# Mutating a nanobody against an ABM domain-containing protein

A tyrosine on one of the target's helices meets all three binding loops of the starting nanobody. The target is an ABM domain-containing protein, and the site stretches from this helical surface to neighboring strands. All structures here are modeled, so every effect on binding is a prediction, not a measurement.

Target: MSNIVELASFYLKKEVSLPDFFQVSDKFNSEFLSVQKGYISRKLLVNGEKWLDLVIWETMEDAQNAVKEFYNSKPALEYASFMLENEGDLLHFSVQKSY

Starting binder: QVQLQESGGGLVQAGGSLRLSCAASGNIFNIQFMGWYRQAPGKEREFVAGINRDGSTNYADSVKGRFTISRDNAKNTVYLQMNSLKPEDTAVYYCAVFKLDSSTSGKFSFYWGQGTQVTVSS

The two are predicted to dock like this:
Amino acid sequence: MSNIVELASFYLKKEVSLPDFFQVSDKFNSEFLSVQKGYISRKLLVNGEKWLDLVIWETMEDAQNAVKEFYNSKPALEYASFMLENEGDLLHFSVQKSY
Amino acid sequence: QVQLQESGGGLVQAGGSLRLSCAASGNIFNIQFMGWYRQAPGKEREFVAGINRDGSTNYADSVKGRFTISRDNAKNTVYLQMNSLKPEDTAVYYCAVFKLDSSTSGKFSFYWGQGTQVTVSS
Repeated sequence: MSNIVELASFYLKKEVSLPDFFQVSDKFNSEFLSVQKGYISRKLLVNGEKWLDLVIWETMEDAQNAVKEFYNSKPALEYASFMLENEGDLLHFSVQKSY
Repeated sequence: QVQLQESGGGLVQAGGSLRLSCAASGNIFNIQFMGWYRQAPGKEREFVAGINRDGSTNYADSVKGRFTISRDNAKNTVYLQMNSLKPEDTAVYYCAVFKLDSSTSGKFSFYWGQGTQVTVSS
């Protein structure tokens, strides 16, 4: 089974301070992501104003179950609430080769 | 492209009750979550209660047993029944909606309402 790369791209709402955003991101990581079955690692990235939340999962099923559980997680919903409306995209890719 | 219309806020004595409503309209396909957040003066916005597409609910610890969230799918409306209100419940209450094209992937958006004031006098 190949690992899964999850890519959530988004922009932040105006007036969001980065310290506040990192605080909700840290809580999302510690209280939600890190305790999900199949979670491997995460990198929170930015280029200009576009953010990318890159998460590695063991399986597609684990990644998909985590998305379904996202809606039951207060810290996950708080994290998402910092994001600009209508600008998010969530994709999952199977790793085919690693070099 | 989702419009949220909140109603039901107001002034109430401690121990009283209020019922908030939030109707969603516009591009309402694929709403996965509807809920309520609140923000008191000088404080951060905090989660209050939410209800998922599958009907499961979540509550902040501070409101469990006093607040009940419910949903009318035919009207795309979420309700927050607030009982045994306390002065510390005083805040602006915001309706929130989360969309995702499918249950696990695609375009996503988080929408806020304009907010409705709830004031609980002691």

Numbering runs sequentially along each chain, without an antibody scheme. That tyrosine is target Tyr71. Mutations are always in the binder, and each variant is compared with the parent sequence, the best design up to that point.

## Phe33Leu + Leu100Ile

With Phe33Leu + Leu100Ile, the modeled binder appears to bind far less tightly. In the parent, Phe33 of CDR1 rests against target Leu77, and Leu100 of CDR3 against target Leu90. Both replacements remain hydrophobic, so shape may matter, but the variant cannot be placed reliably enough to tell.

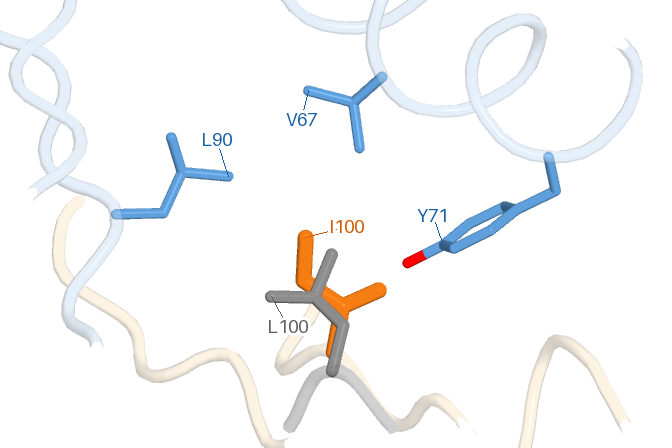
Leu100Ile near target Val67, Tyr71 and Leu90, with the old side chain gray, the new one orange and target residues blue. Each close-up shows one of several predicted models, with close polar atoms joined by dashes; some don't hold up in repeat predictions, and the text doesn't count them.

## Asn52Ile + Ser56Asn + Phe98Arg

With Asn52Ile + Ser56Asn + Phe98Arg, the binder is expected to bind much less tightly, and its placement is uncertain. In CDR2, Asn52 hydrogen-bonds to target Asn72, which Ser56 only grazes. In CDR3, Phe98 lies against target Phe70 and Tyr71. Isoleucine cannot keep the hydrogen bond, and arginine may bring an unpaired charge into a nonpolar patch.

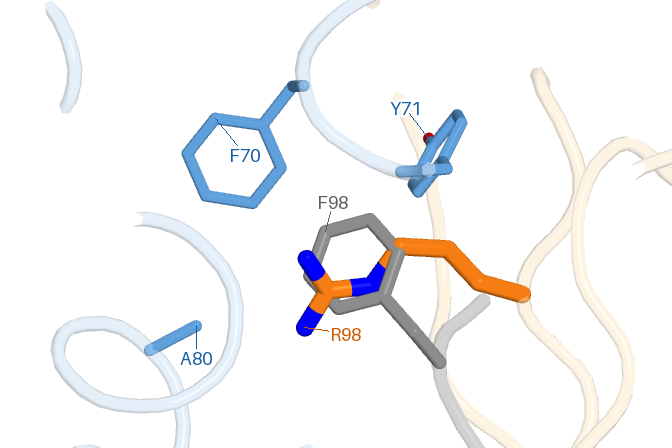
Phe98Arg beside target Phe70, Tyr71 and Ala80.

## Phe108Ser + Ser109Pro

Taken together, Phe108Ser + Ser109Pro strongly disfavor predicted binding, and no dependable complex emerges. Phe108 of CDR3 nestles among target Phe10, Met83, Gly88, Asp89 and Leu90, while Ser109 hydrogen-bonds to target Asn86. Serine probably leaves the ring's space unfilled, and proline both removes a hydroxyl and constrains the backbone.

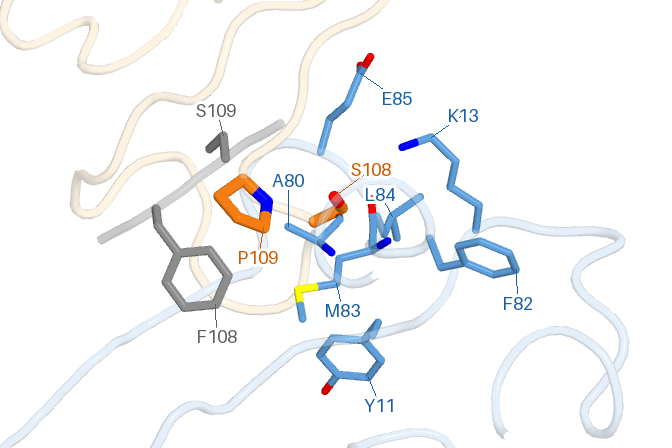
Phe108Ser + Ser109Pro laid onto the parent's pose, near target Ala80, Met83 and Glu85.

## Phe108Tyr + Tyr111Ser

After Phe108Tyr + Tyr111Ser, predicted affinity roughly holds. Tyr108 gains a hydrogen bond to the backbone of target Ser9 but gives up packing with Phe10 and Met83. In CDR3, Ser111 still touches target Glu85, though both it and Ser109 lack the parent's hydrogen bonds to Asn86. Gains and losses may cancel, and the parent sequence stays.

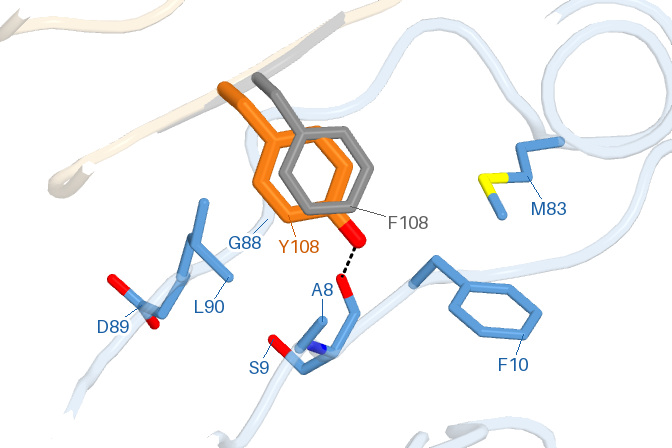
Phe108Tyr among target Ser9, Phe10, Met83 and Gly88.

## Ser103Thr + Thr104Ser

With Ser103Thr + Thr104Ser, the modeled binder appears to bind far less tightly. The backbone of Ser103 in CDR3 hydrogen-bonds to target Tyr71, and Thr104 leans on target Gln64, Val67 and Lys68. The exchange merely moves a methyl group, yet no trustworthy arrangement results, and the contacts do not explain so large an effect.

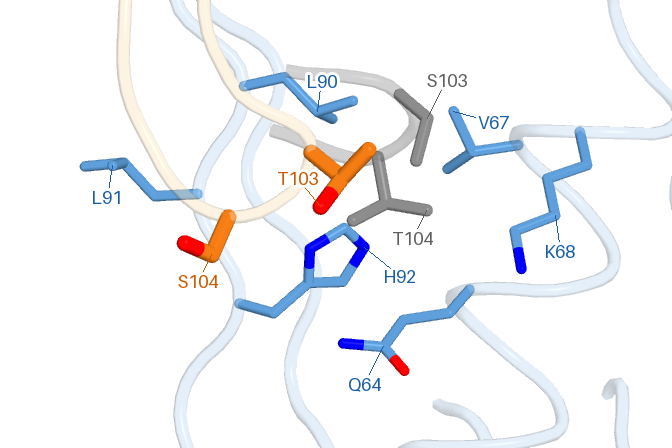
Ser103Thr + Thr104Ser laid onto the parent's pose, near target Gln64, Val67 and Lys68.

## Asn52Thr + Phe108Trp + Phe110Leu

With Asn52Thr + Phe108Trp + Phe110Leu, the binder is expected to bind more tightly. Trp108 keeps the packing with target Phe10 and Met83 and adds a hydrogen bond to the Ser9 backbone, as befits a large ring with an NH donor. In CDR3, Phe110 touched target Leu77, Ala80 and Ser81; Leu110 instead meets Met83 and pairs its backbone with Asn86. Thr52 retains target Tyr71 but loses the bond to Asn72.

No single mutation can take the credit, and all three enter the parent sequence.

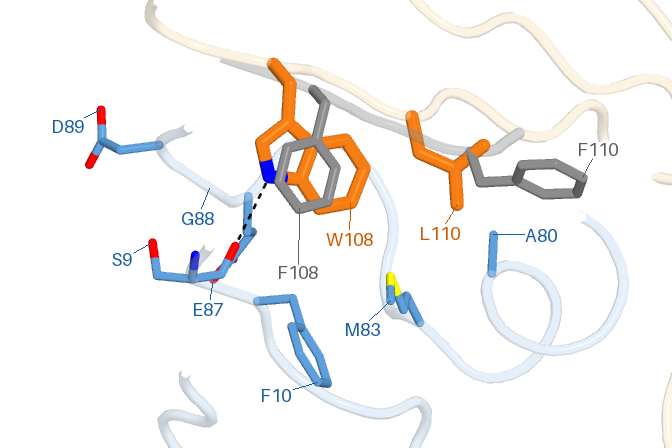
Phe108Trp + Phe110Leu with target Ser9, Phe10, Met83 and Gly88.

## Thr52Pro + Leu110His

In combination, Thr52Pro + Leu110His are predicted to disfavor binding heavily, leaving the binder's position unresolved. Proline may distort CDR2 where Thr52 meets target Tyr71. Histidine is a polar ring and may suit target Met83 less well than leucine does.

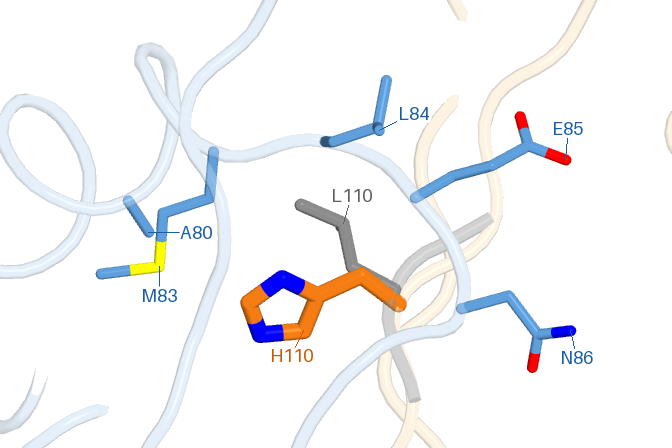
Leu110His laid onto the parent's pose, near target Ala80, Met83 and Asn86.

## Phe98Met + Ser103Ile

As a result of Phe98Met + Ser103Ile, predicted affinity falls sharply. In this parent, Phe98 spans target Phe70, Tyr71, Leu77 and Ala80, while Ser103 only brushes target Val67 and Lys68. One mutation trades a ring for a flexible chain and the other adds branched bulk. Without a credible model of the complex, their effects cannot be separated.

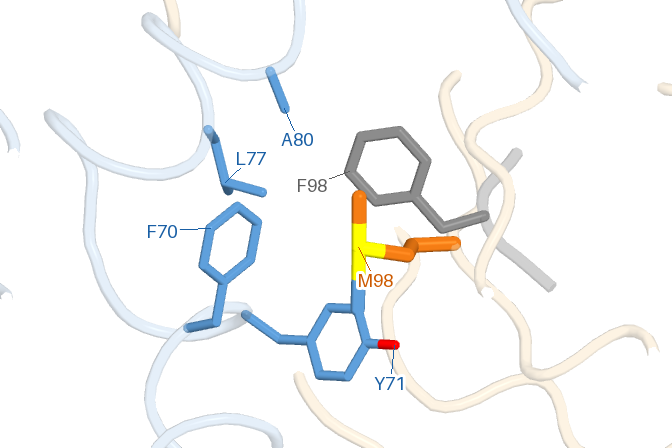
Phe98Met beside target Phe70, Tyr71, Leu77 and Ala80.

## Phe98Met + Ser105Asn

With Phe98Met + Ser105Asn, the modeled binder appears to bind far more tightly. Met98 keeps only target Tyr71, and Asn105 in CDR3, like the serine before it, makes just glancing contact near target Leu90 and His92. The gains lie elsewhere: Thr104 reaches target Met60 and pairs its backbone with His92, and framework Arg45 hydrogen-bonds to the backbone of target Ser81. Leu100 leaves target Leu90.

CDR3 may be settling better along the target's strand. Both mutations are carried forward. Since Met98 is tolerated here, the preceding loss plausibly reflects Ile103 or the absence of Asn105.

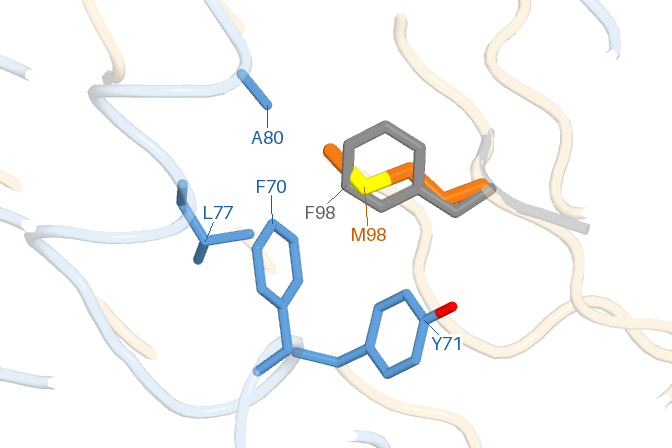
Phe98Met with target Phe70, Tyr71, Leu77 and Ala80.

## Ser56Glu + Thr104Asp + Leu110Phe

With Ser56Glu + Thr104Asp + Leu110Phe, the binder is expected to bind much less tightly. It adopts a different pose, with Phe110 against target Val67 and Leu90 instead of Met83. Neither new acid finds a lasting partner. Asp104 forfeits threonine's contacts with target Met60, Gln64 and His92, perhaps because a charge fits poorly there.

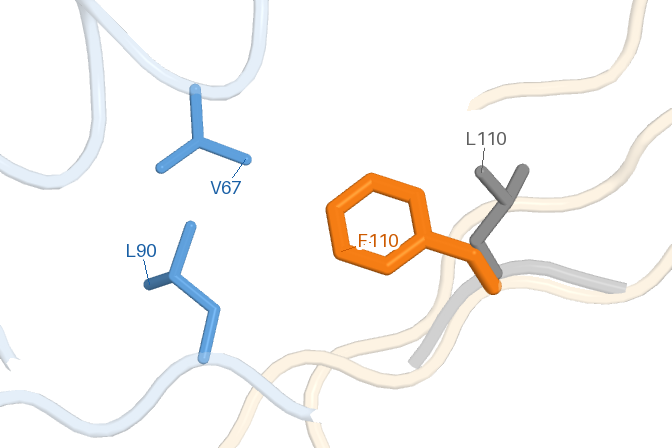
Leu110Phe near target Val67 and Leu90, with the parent laid onto the new pose.

## Thr52Asn + Ser103Tyr + Tyr111Lys

Taken together, Thr52Asn + Ser103Tyr + Tyr111Lys strongly disfavor predicted binding, and the binder cannot be positioned with confidence. Asn52 restores the starting residue beside target Tyr71 and Asn72. Lys111 could in principle pair with target Glu85, but no such bridge is established. Tyr103 may crowd the loop where the Ser103 backbone now hydrogen-bonds to target His92.

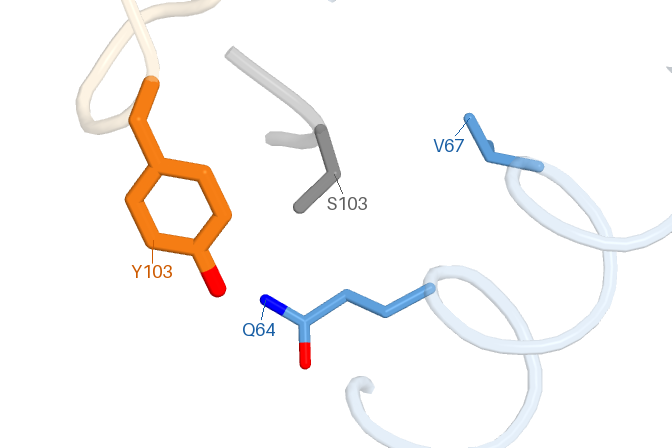
Ser103Tyr laid onto the parent's pose, near target Gln64 and Val67.

## Ser56Asn + Ser103Leu

Following Ser56Asn + Ser103Leu, predicted affinity drops steeply, with no reliable placement. Ser56 has little contact with target Asn72 to lose, whereas Ser103 helps hold target His92. Threonine, isoleucine, tyrosine and leucine at 103 all accompany large losses, suggesting limited room, although none is tested alone.

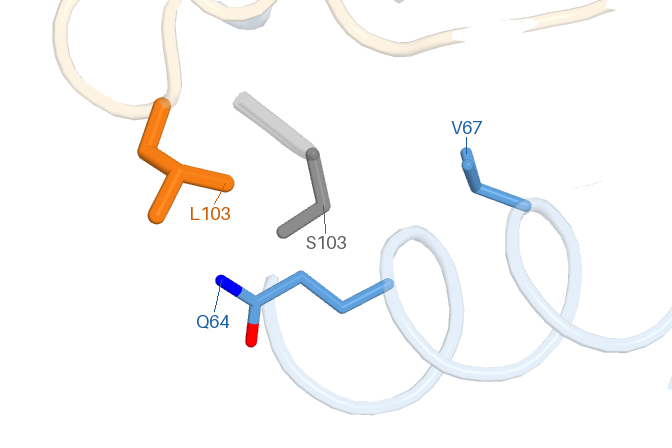
Ser103Leu laid onto the parent's pose, near target Gln64 and Val67.

## Thr52Leu + Asn58Tyr + Tyr111His

With Thr52Leu + Asn58Tyr + Tyr111His, the modeled binder appears to bind far less tightly, and its orientation is unclear. Thr52 sits against target Tyr71 and Asn72, and Asn58 hydrogen-bonds to the latter's backbone. Larger side chains may crowd this part of CDR2. His111 also alters the ring that contacts target Glu85.

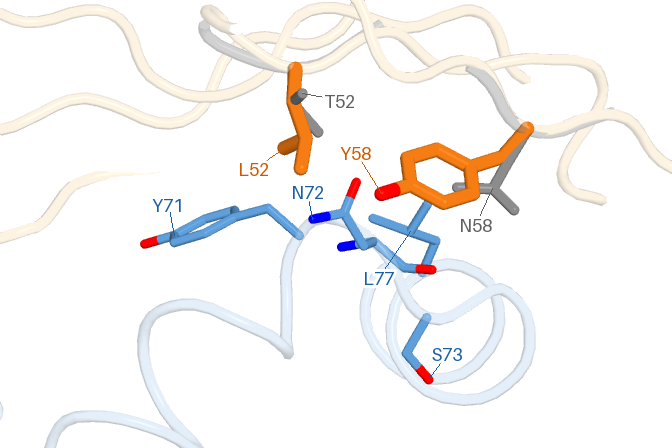
Thr52Leu + Asn58Tyr laid onto the parent's pose, near target Tyr71, Asn72 and Leu77.

## Tyr59Ser + Thr104Asp + Gly106Asp

With Tyr59Ser + Thr104Asp + Gly106Asp, the binder is expected to bind much less tightly, and no convincing complex forms. Tyr59 of CDR2 reaches target Lys74 through its backbone, which serine could also do. In CDR3, Thr104 and Gly106 pair backbones with target His92 and Leu90. Aspartates here may disturb that pairing and be repelled by target Glu87 and Asp89.

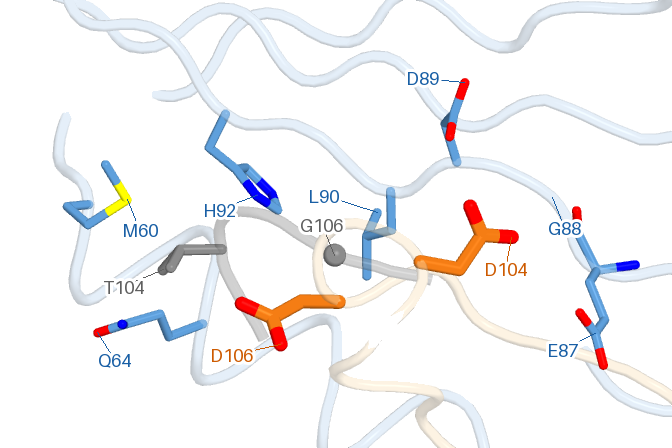
Thr104Asp + Gly106Asp laid onto the parent's pose, near target Asp89, Leu90 and His92.

## Ser56Glu + Leu110Phe

As a pair, Ser56Glu + Leu110Phe are predicted to disfavor binding markedly. Glu56 gains a hydrogen bond to target Asn72, but Phe110 shifts to target Ala80, losing Met83 and the backbone bond with Asn86. The salt bridge from framework Glu44 to target Lys13 also disappears, as do Arg45's bond to the target Ser81 backbone and Tyr111's contact with target Glu85. The ring may displace this edge of the interface.

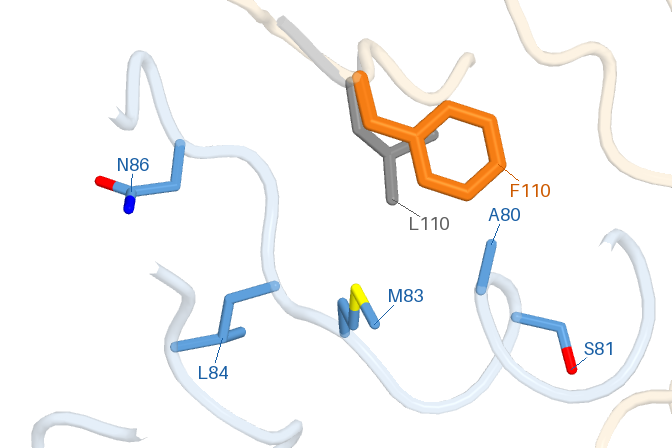
Leu110Phe beside target Ala80, Met83 and Asn86.

## Ser56Glu + Tyr59Phe + Leu110Tyr

As a result of Ser56Glu + Tyr59Phe + Leu110Tyr, predicted affinity decreases greatly. Glu56 touches target Asn72, Phe59 preserves the bond to target Lys74, and Tyr110 keeps target Met83 and Asn86 while adding Ala80. Yet the same Glu44, Arg45 and Tyr111 contacts vanish. A ring at 110 is again a plausible cause, but Glu56, present both times, cannot be excluded.

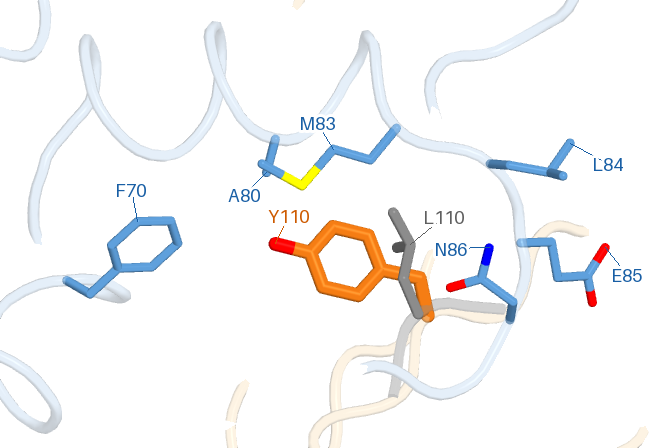
Leu110Tyr beside target Ala80, Met83 and Asn86.

## Gly106Arg + Ser109Thr

With Gly106Arg + Ser109Thr, the modeled binder appears to bind far less tightly and lacks a well-defined position. Ser109 now only skims target Asn86 and Glu87, while Gly106 pairs with the target Leu90 backbone. Losses with either charge at 106 suggest a need for glycine's small size or flexibility.

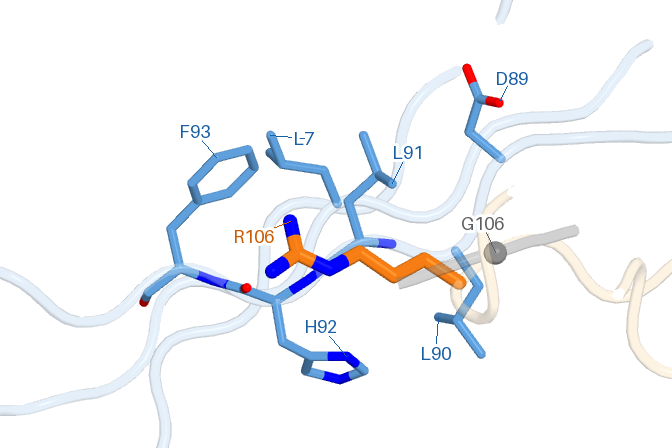
Gly106Arg laid onto the parent's pose, near target Asp89, Leu90 and His92.

## What the target asks of a binder

The best design carries Asn52Thr + Phe98Met + Ser105Asn + Phe108Trp + Phe110Leu. It is predicted to bind far better than the starting sequence, with a confidently modeled interface.

Final binder: QVQLQESGGGLVQAGGSLRLSCAASGNIFNIQFMGWYRQAPGKEREFVAGITRDGSTNYADSVKGRFTISRDNAKNTVYLQMNSLKPEDTAVYYCAVMKLDSSTNGKWSLYWGQGTQVTVSS

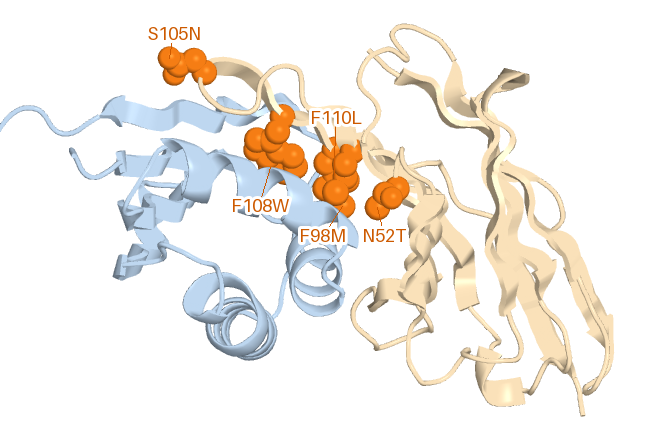
The final complex, with the target pale blue, the binder pale orange and side chains that differ from the start as orange spheres.

The predictions favor a CDR3 that follows the target's strand, with binder positions 104, 106, 108 and 110 pairing backbones with target His92, Leu90, Gly88 and Asn86. They favor serine at 103, threonine at 104, glycine at 106 and leucine at 110. Position 108 suits a large aromatic, with tryptophan reaching both the target's Phe10 and Met83 side chains and its Ser9 backbone.

On the helical side, binder Phe33, Thr52 and Met98 surround target Tyr71, with Met98 favored in the company of Asn105, and Asn58 holds the backbone of target Asn72. Binder Glu44, Asp61 and Lys107 supply opposite charges for target Lys13, Lys74 and Asp89.

The models argue against bulk at 103, charge at 98, 104 or 106, a small residue at 108, and proline at 52 or 109. They also discourage returning a ring to 110, at least alongside Glu56. Because every variant combines mutations, these preferences remain inferences about individual positions.